The target is a hemagglutinin from Enterobacteriaceae, possibly a single domain of it.

Target sequence: MAKAGADIVKTETVFDSIKATQPAIPGTSIPKSFELNVNGQIVWVNPNATIHMGEYLTRNGLSHSTSEGSQAMLASLQSAFKDASSQGLKFNEKMQVGRWELVFSQRPTDPYPVLKHALYK

Starting nanobody, numbered sequentially along the chain: QVQLVESGGGLVQPGGSLRLSCAASRSLSSDDVVGWYRQAPGKERESVASHFDGGITAYADSVKGRFTISRDNAKNTVYLQMNSLKPEDTAVYYCTTQGADSRSASWGQGTQVTVSS

Predicted starting complex, target first:
Amino acid sequence: MAKAGADIVKTETVFDSIKATQPAIPGTSIPKSFELNVNGQIVWVNPNATIHMGEYLTRNGLSHSTSEGSQAMLASLQSAFKDASSQGLKFNEKMQVGRWELVFSQRPTDPYPVLKHALYK
Amino acid sequence: QVQLVESGGGLVQPGGSLRLSCAASRSLSSDDVVGWYRQAPGKERESVASHFDGGITAYADSVKGRFTISRDNAKNTVYLQMNSLKPEDTAVYYCTTQGADSRSASWGQGTQVTVSS
């Protein structure tokens, strides 16, 4: 039995974990705001976080596709969020997770936290 | 929820200028993200200008150098100065704000800008 489509199976990207809630920042594939879902753990990523990712890509991405650079940046963030979650999120203070400086918040009535700052160094 | 009321739209000839204002019903914090979007008939809504924490701004390429976003936090007002207007700028313009702790942006009802000779 021939396996149709076997060569394209399981080519997932970080964009499969992301639900855009605003259009992409010009010159990147990073949504201005989005929901990130990592294994059922959800964070709402605020424009104050995404703009710094856009700036990093612009500053450093002259020889790279903005789609490829955006995917790499977001995959790194996804991994950092996973690690931060496993440590237990801290709110309204800087968390250093690998090369990421992250700030989370969560209003008492919200079901999920907000990532309101994300700087990659 | 923040209520947003845009004003300053209207009919203007090509090459003219308009200043849009957006009054917010609650205090704007310096780390709130504010912005302007527009939607022309038959087109998708597009980002025009954004103002982020730390004074960072971003503009669509089609308006760069002609439009300026600004904010007056003491007056809870966001502005869009639109110079050298072109027929392609004809659209409904929407003000947005997003709190630093908020999941999503709040949107105004929009103001019509028509650039026509």

Nothing here is measured: every structure and every effect on binding is a computed prediction.

Once D101Q is made in CDR3, the binder is predicted to grip the target more tightly than the starting design does. Q101 gives up the aspartate's salt bridge with target K116, keeps the hydrogen bond to S105 and the packing on R107, and adds a hydrogen bond to D110 and packing on V114. A longer, neutral side chain may suit this patch of mixed charge, although the pose also shifts, making and breaking contacts elsewhere. D101Q is carried forward.

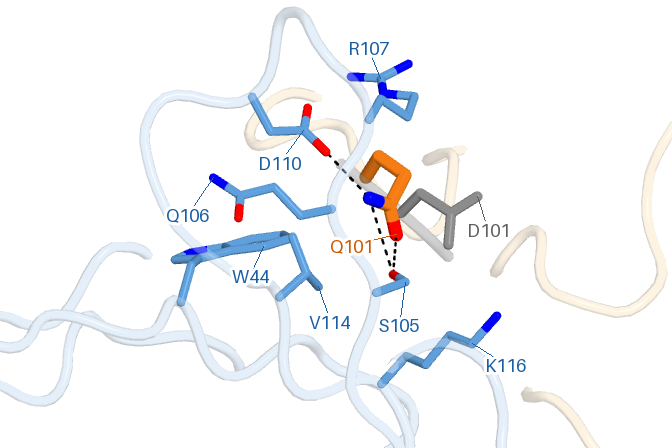
D101Q, with the old side chain in gray, the new one in orange and target residues, including S105, R107, D110, V114 and K116, in blue. The close-ups each come from a single predicted structure, whose polar contacts are dashed; only those that persist from model to model count as bonds in the text.

Following G99S and Q101Y, both in CDR3, the modelled complex shows improved binding. S99 only grazes target W44. Y101 loses the hydrogen bond to D110 but keeps the one to S105, and packs against S105, R107 and V114, a surface that plausibly suits a flat ring. Binder R103 also gains contact with target T21. Neither substitution can be credited alone, and both are kept.

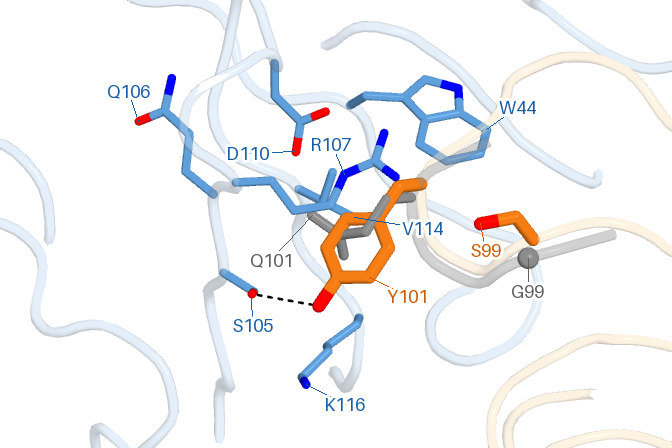
Q101Y and G99S with target W44, S105, R107, D110 and V114.

Relative to the best design so far, F52W in CDR2 with S99M greatly weakens the predicted association. Binder F52 had rested on P47 and I51 of a target helix, while S99 lay lightly against W44. Both side chains grow, which may crowd the interface, but the mutant has no reliable pose to show how.

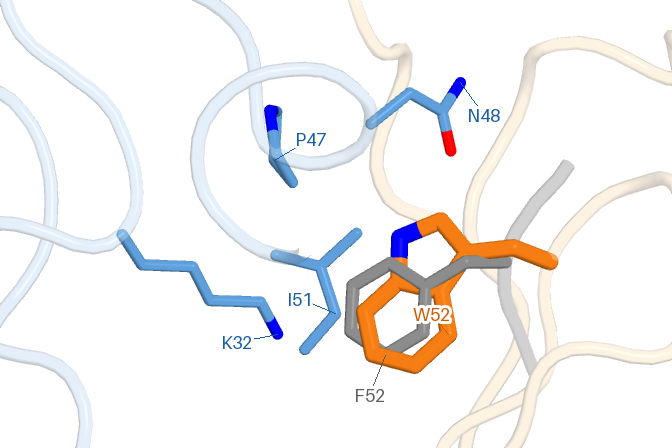
F52W, with the mutant laid onto the earlier design's pose, beside target K32, P47, N48 and I51.

With R103P in CDR3, the binder is expected to hold the target more loosely. Binder R103 packs on target T21, E35 and W44 and forms a salt bridge with E35. Proline still touches T21 and W44 but loses E35 altogether. New packing by binder V33 and Q98 on target P47 apparently does not make up for the lost charge pair, so arginine stays.

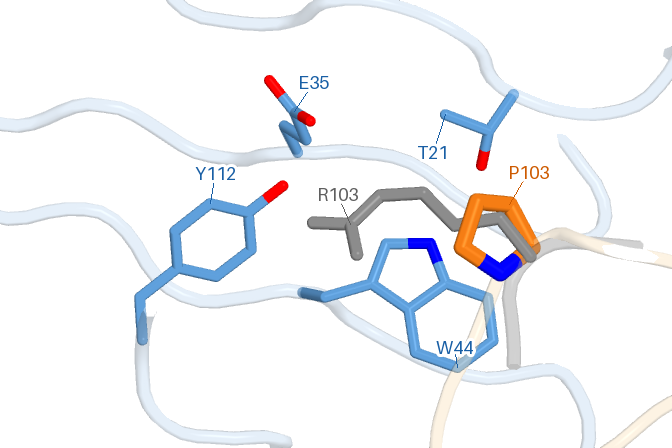
R103P with target T21, E35 and W44.

After Y101R, the complex shows severely impaired binding in the prediction. The tyrosine's contacts with target S105, R107 and V114 give way to no dependable binding mode. Repulsion is a reasonable guess, since the substitution puts a positive charge near target R107 and K116.

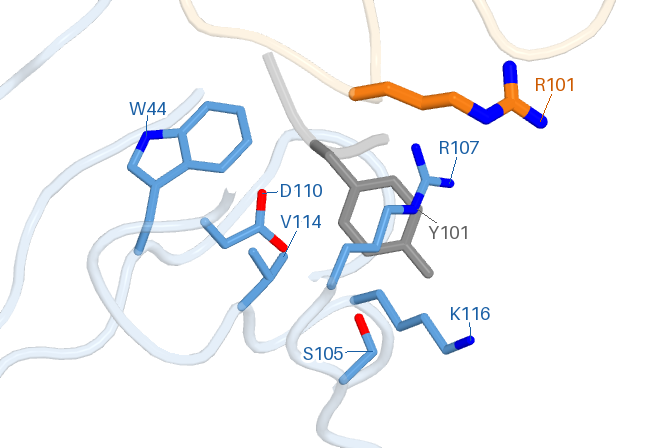
Y101R with target S105, R107, V114 and K116.

Y101E weakens the computed association compared with the best design so far. Glutamate keeps the hydrogen bond to target S105 and the packing on R107 and V114, and adds a backbone hydrogen bond with R107. However, it no longer packs on S105, and binder Q98 and R103 lose their contacts with target Q22 and T21, respectively. An acid seems a poor replacement for the ring, even beside basic residues.

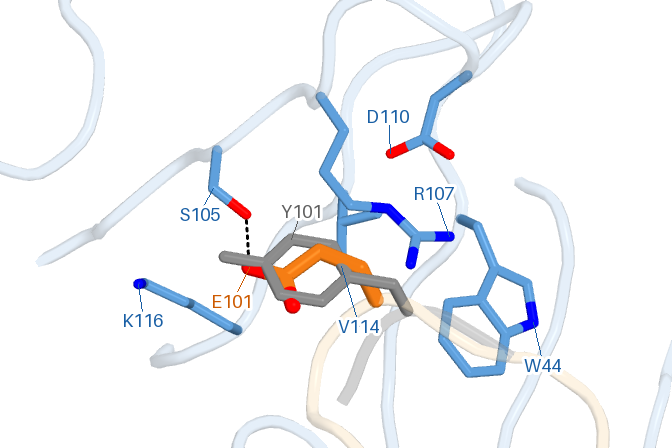
Y101E with target S105, R107, V114 and K116.

Once Y101W is made, the binder is predicted to grip far more loosely, and it cannot be placed on the target with confidence. Tryptophan is still aromatic, but it is bulkier and lacks tyrosine's hydroxyl. It may not fit against target S105, R107 and V114 while the rest of the binder stays in position.

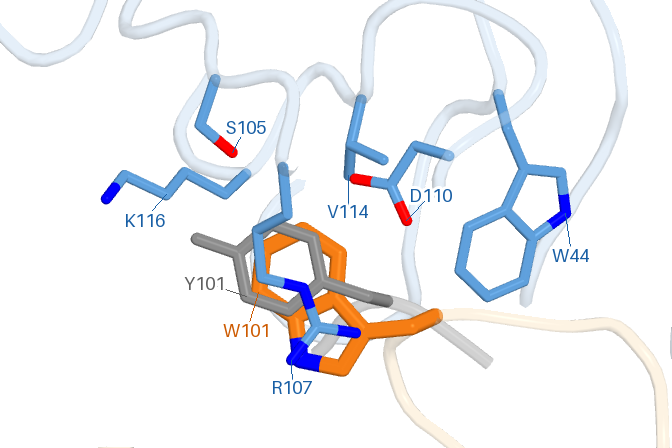
Y101W with target W44, S105, R107 and V114.

Following S99N, modelled binding is impaired. Serine's faint contact with target W44 is exchanged for an equally faint one with R107, and binder V33 gains packing on target P47. These small changes do not explain the decline, and serine is retained.

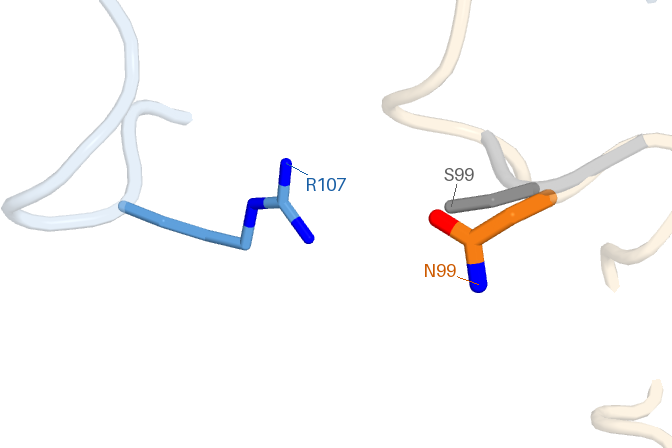
S99N beside target R107.

Relative to the best design so far, D31Q in CDR1 sharply weakens the predicted association. D31 makes a backbone hydrogen bond with target N48, which glutamine could in principle preserve, yet the mutant finds no convincing pose. The aspartate's short length or its negative charge, near target K116, may therefore matter too.

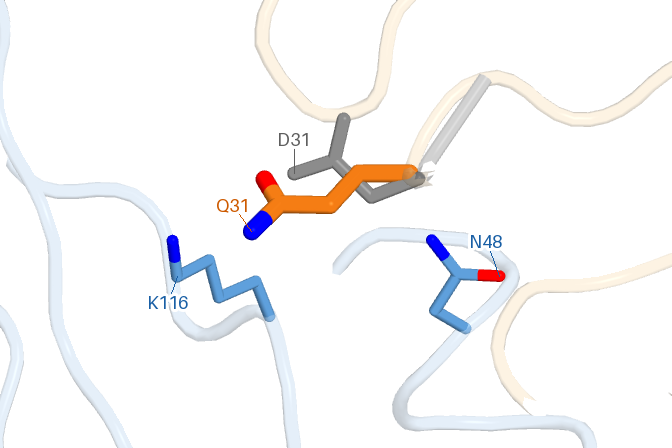
D31Q, with the mutant laid onto the earlier design's pose, beside target N48 and K116.

With Q98T and Y101W together in CDR3, the binder is expected to hold the target much less tightly. Q98 had hydrogen bonded to Q22 in a target loop, a reach that threonine may be too short for, but there is no trustworthy pose to inspect. Y101W alone has a similarly large effect, so this mutant says little about position 98.

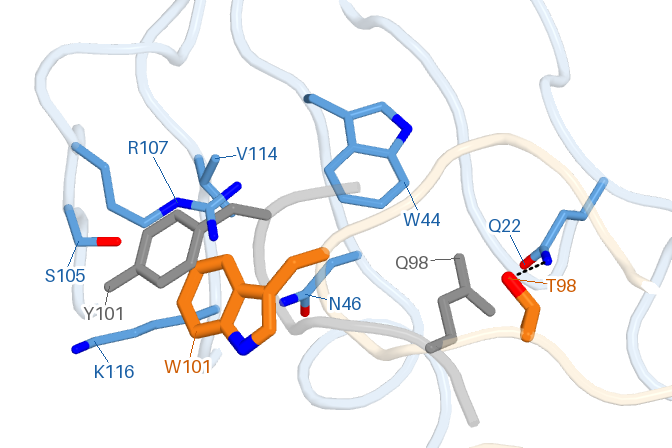
Y101W and Q98T with target Q22, S105, R107 and V114.

After D31W and the CDR2 substitution I56S, the computed complex shows heavily impaired binding. W31 packs on target K116 and H117, but the backbone hydrogen bond with N48 is gone. S56 merely brushes target H52, whereas isoleucine packed on I51. Binder D53 also loses its packing on N48. Hold on the target helix thus seems to suffer, despite new contacts from binder Y37 to target K32 and from Q98 to P47. The two substitutions' effects cannot be separated.

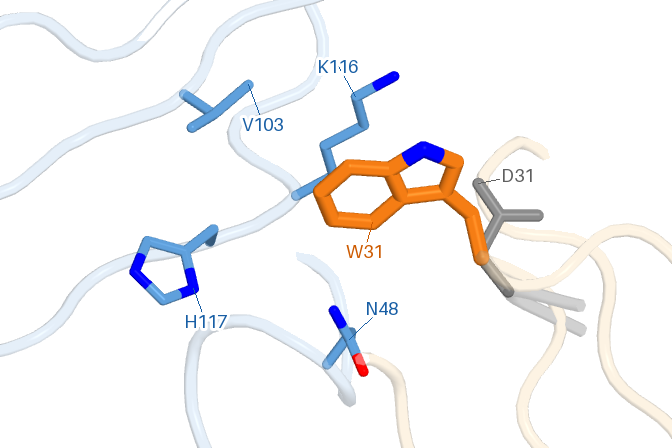
D31W with target N48, V103, K116 and H117.

F52W on its own greatly weakens the modelled association. Phenylalanine covers both target P47 and I51, whereas tryptophan keeps only I51. The pose shifts, and neighbouring binder D53 stops packing on target N48. The larger ring probably cannot sit in the same place on the helix, which could account for the earlier F52W and S99M result without any contribution from methionine.

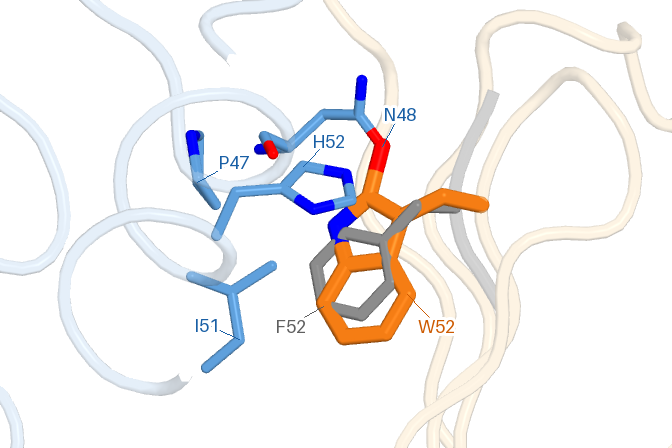
F52W, with the old binder laid onto the new pose, beside target P47, N48, I51 and H52.

Once F52L and Y101W are combined, the binder is predicted to grip more loosely than the best design so far. It adopts a different pose, in which L52 leaves target P47 and I51 for V103, K116 and H117. W101 packs on target S105, Q106, R107 and V114, without the hydrogen bond to S105. Tryptophan can thus occupy this patch, but perhaps only when the binder is rearranged.

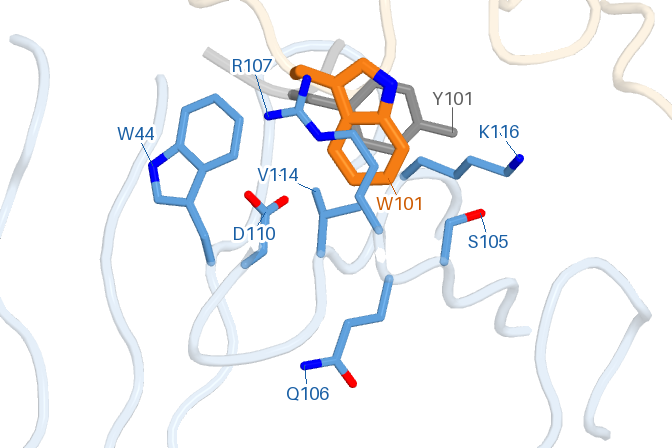
Y101W with target S105, Q106, R107 and V114.

Following S29R in CDR1 and A105K in CDR3, the complex shows improved binding in the prediction. Neither original binder residue had a consistent contact with the target. R29 now lies near target K116, a normally unfavorable pairing of like charges, and K105 only skims target Q22. The contacts do not explain the gain, and neither substitution is tested alone. Both are carried forward.

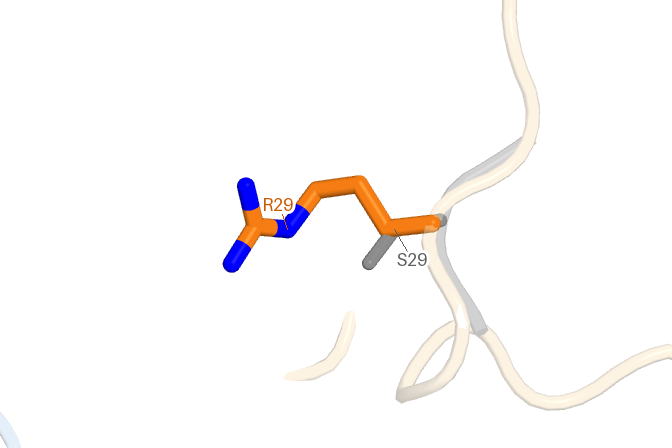
S29R, with no target residue close enough to be drawn.

Relative to this new best design, Q98S with A100E, both in CDR3, greatly weakens the computed association and leaves the pose unresolved. Q98 had supplied the hydrogen bond to target Q22, and A100 a backbone hydrogen bond with N46. Serine may fall short of Q22, or glutamate may be too large or too charged for the close approach to N46.

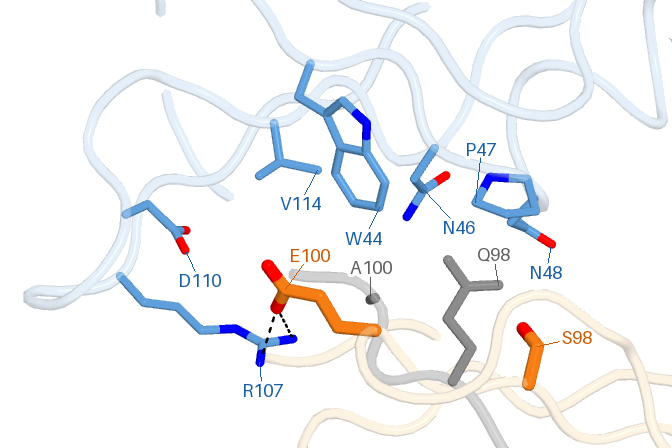
A100E and Q98S with target W44, N46, P47 and R107.

With Y101D and R103P, the binder is expected to hold the target more loosely. In the best design so far, Y101 hydrogen bonds to target S105 and packs on S105, R107, V114 and K116. D101 contacts only R107, though it forms a salt bridge there. P103 keeps target W44 but loses T21 and the salt bridge with E35. One new charge pair apparently cannot offset so much lost contact.

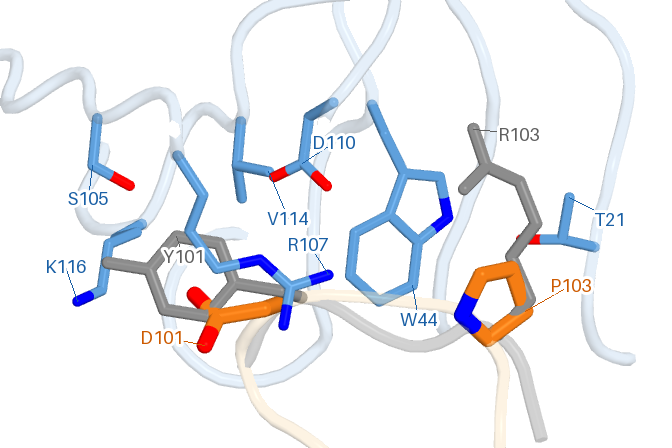
Y101D and R103P with target T21, W44, S105, R107, V114 and K116.

After Q98T and Y101D, predicted binding is severely impaired, and no credible pose emerges. The pair replaces both the glutamine that reaches target Q22 and the ring that covers S105, R107, V114 and K116. D101 is compatible with a pose in designs that retain Q98, which casts suspicion on Q98T, though that substitution is never isolated.

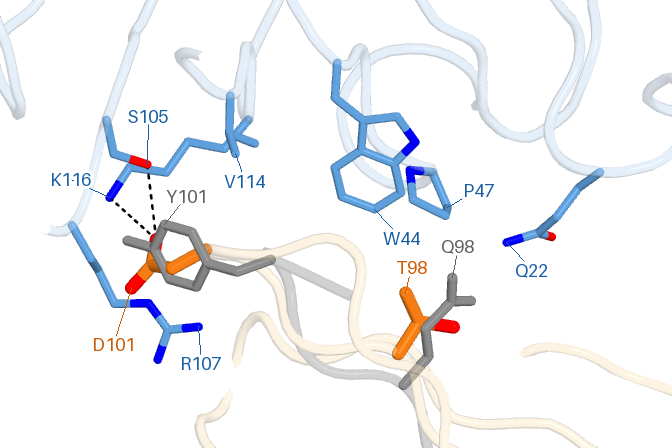
Y101D and Q98T with target Q22, S105, R107, V114 and K116.

The best design overall carries S29R, G99S, D101Y and A105K. It is predicted to bind far better than the starting nanobody, and its interface is modelled with confidence.

Final sequence: QVQLVESGGGLVQPGGSLRLSCAASRSLRSDDVVGWYRQAPGKERESVASHFDGGITAYADSVKGRFTISRDNAKNTVYLQMNSLKPEDTAVYYCTTQSAYSRSKSWGQGTQVTVSS

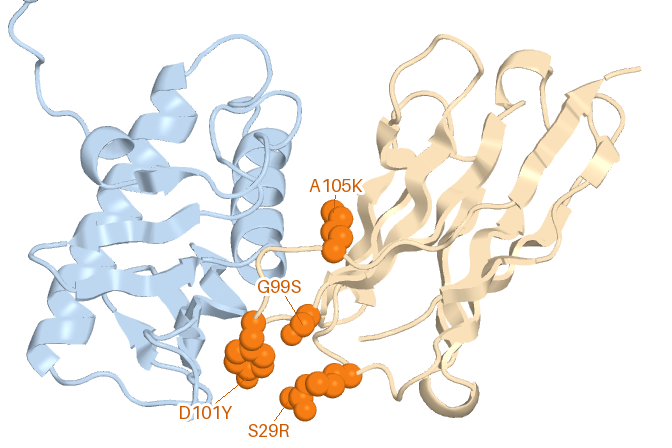
The whole final complex, with the target in pale blue, the binder in pale orange and the side chains that differ from the start as orange spheres.

The predictions favor a binder that holds both the target helix around P47, N48 and I51 and the nearby strands. On the helix, they favor phenylalanine at binder position 52, covering P47 and I51, with I56 also against I51. Binder D31 and D53 make backbone hydrogen bonds with N48, and in the final design D31 also pairs with target K116. Tryptophan at 52 and glutamine at 31 are each strongly disfavored.

On the strands, the favored residue at binder position 101 is tyrosine, a neutral ring of moderate size that hydrogen bonds to target S105 and packs across R107, V114 and K116. Glutamate does worse there, and arginine and tryptophan far worse. Binder position 103 favors arginine over proline, probably because it pairs with target E35 while packing on T21 and W44.

Elsewhere in CDR3, the predictions favor serine over asparagine at 99. They also support keeping Q98 for target Q22 and the small A100 for N46, though those two are changed only in combinations. R29 and K105 help as a pair for reasons that remain unclear. The main things to avoid are extra bulk at 52 and 101, and charge at 101 in place of the tyrosine's broad packing.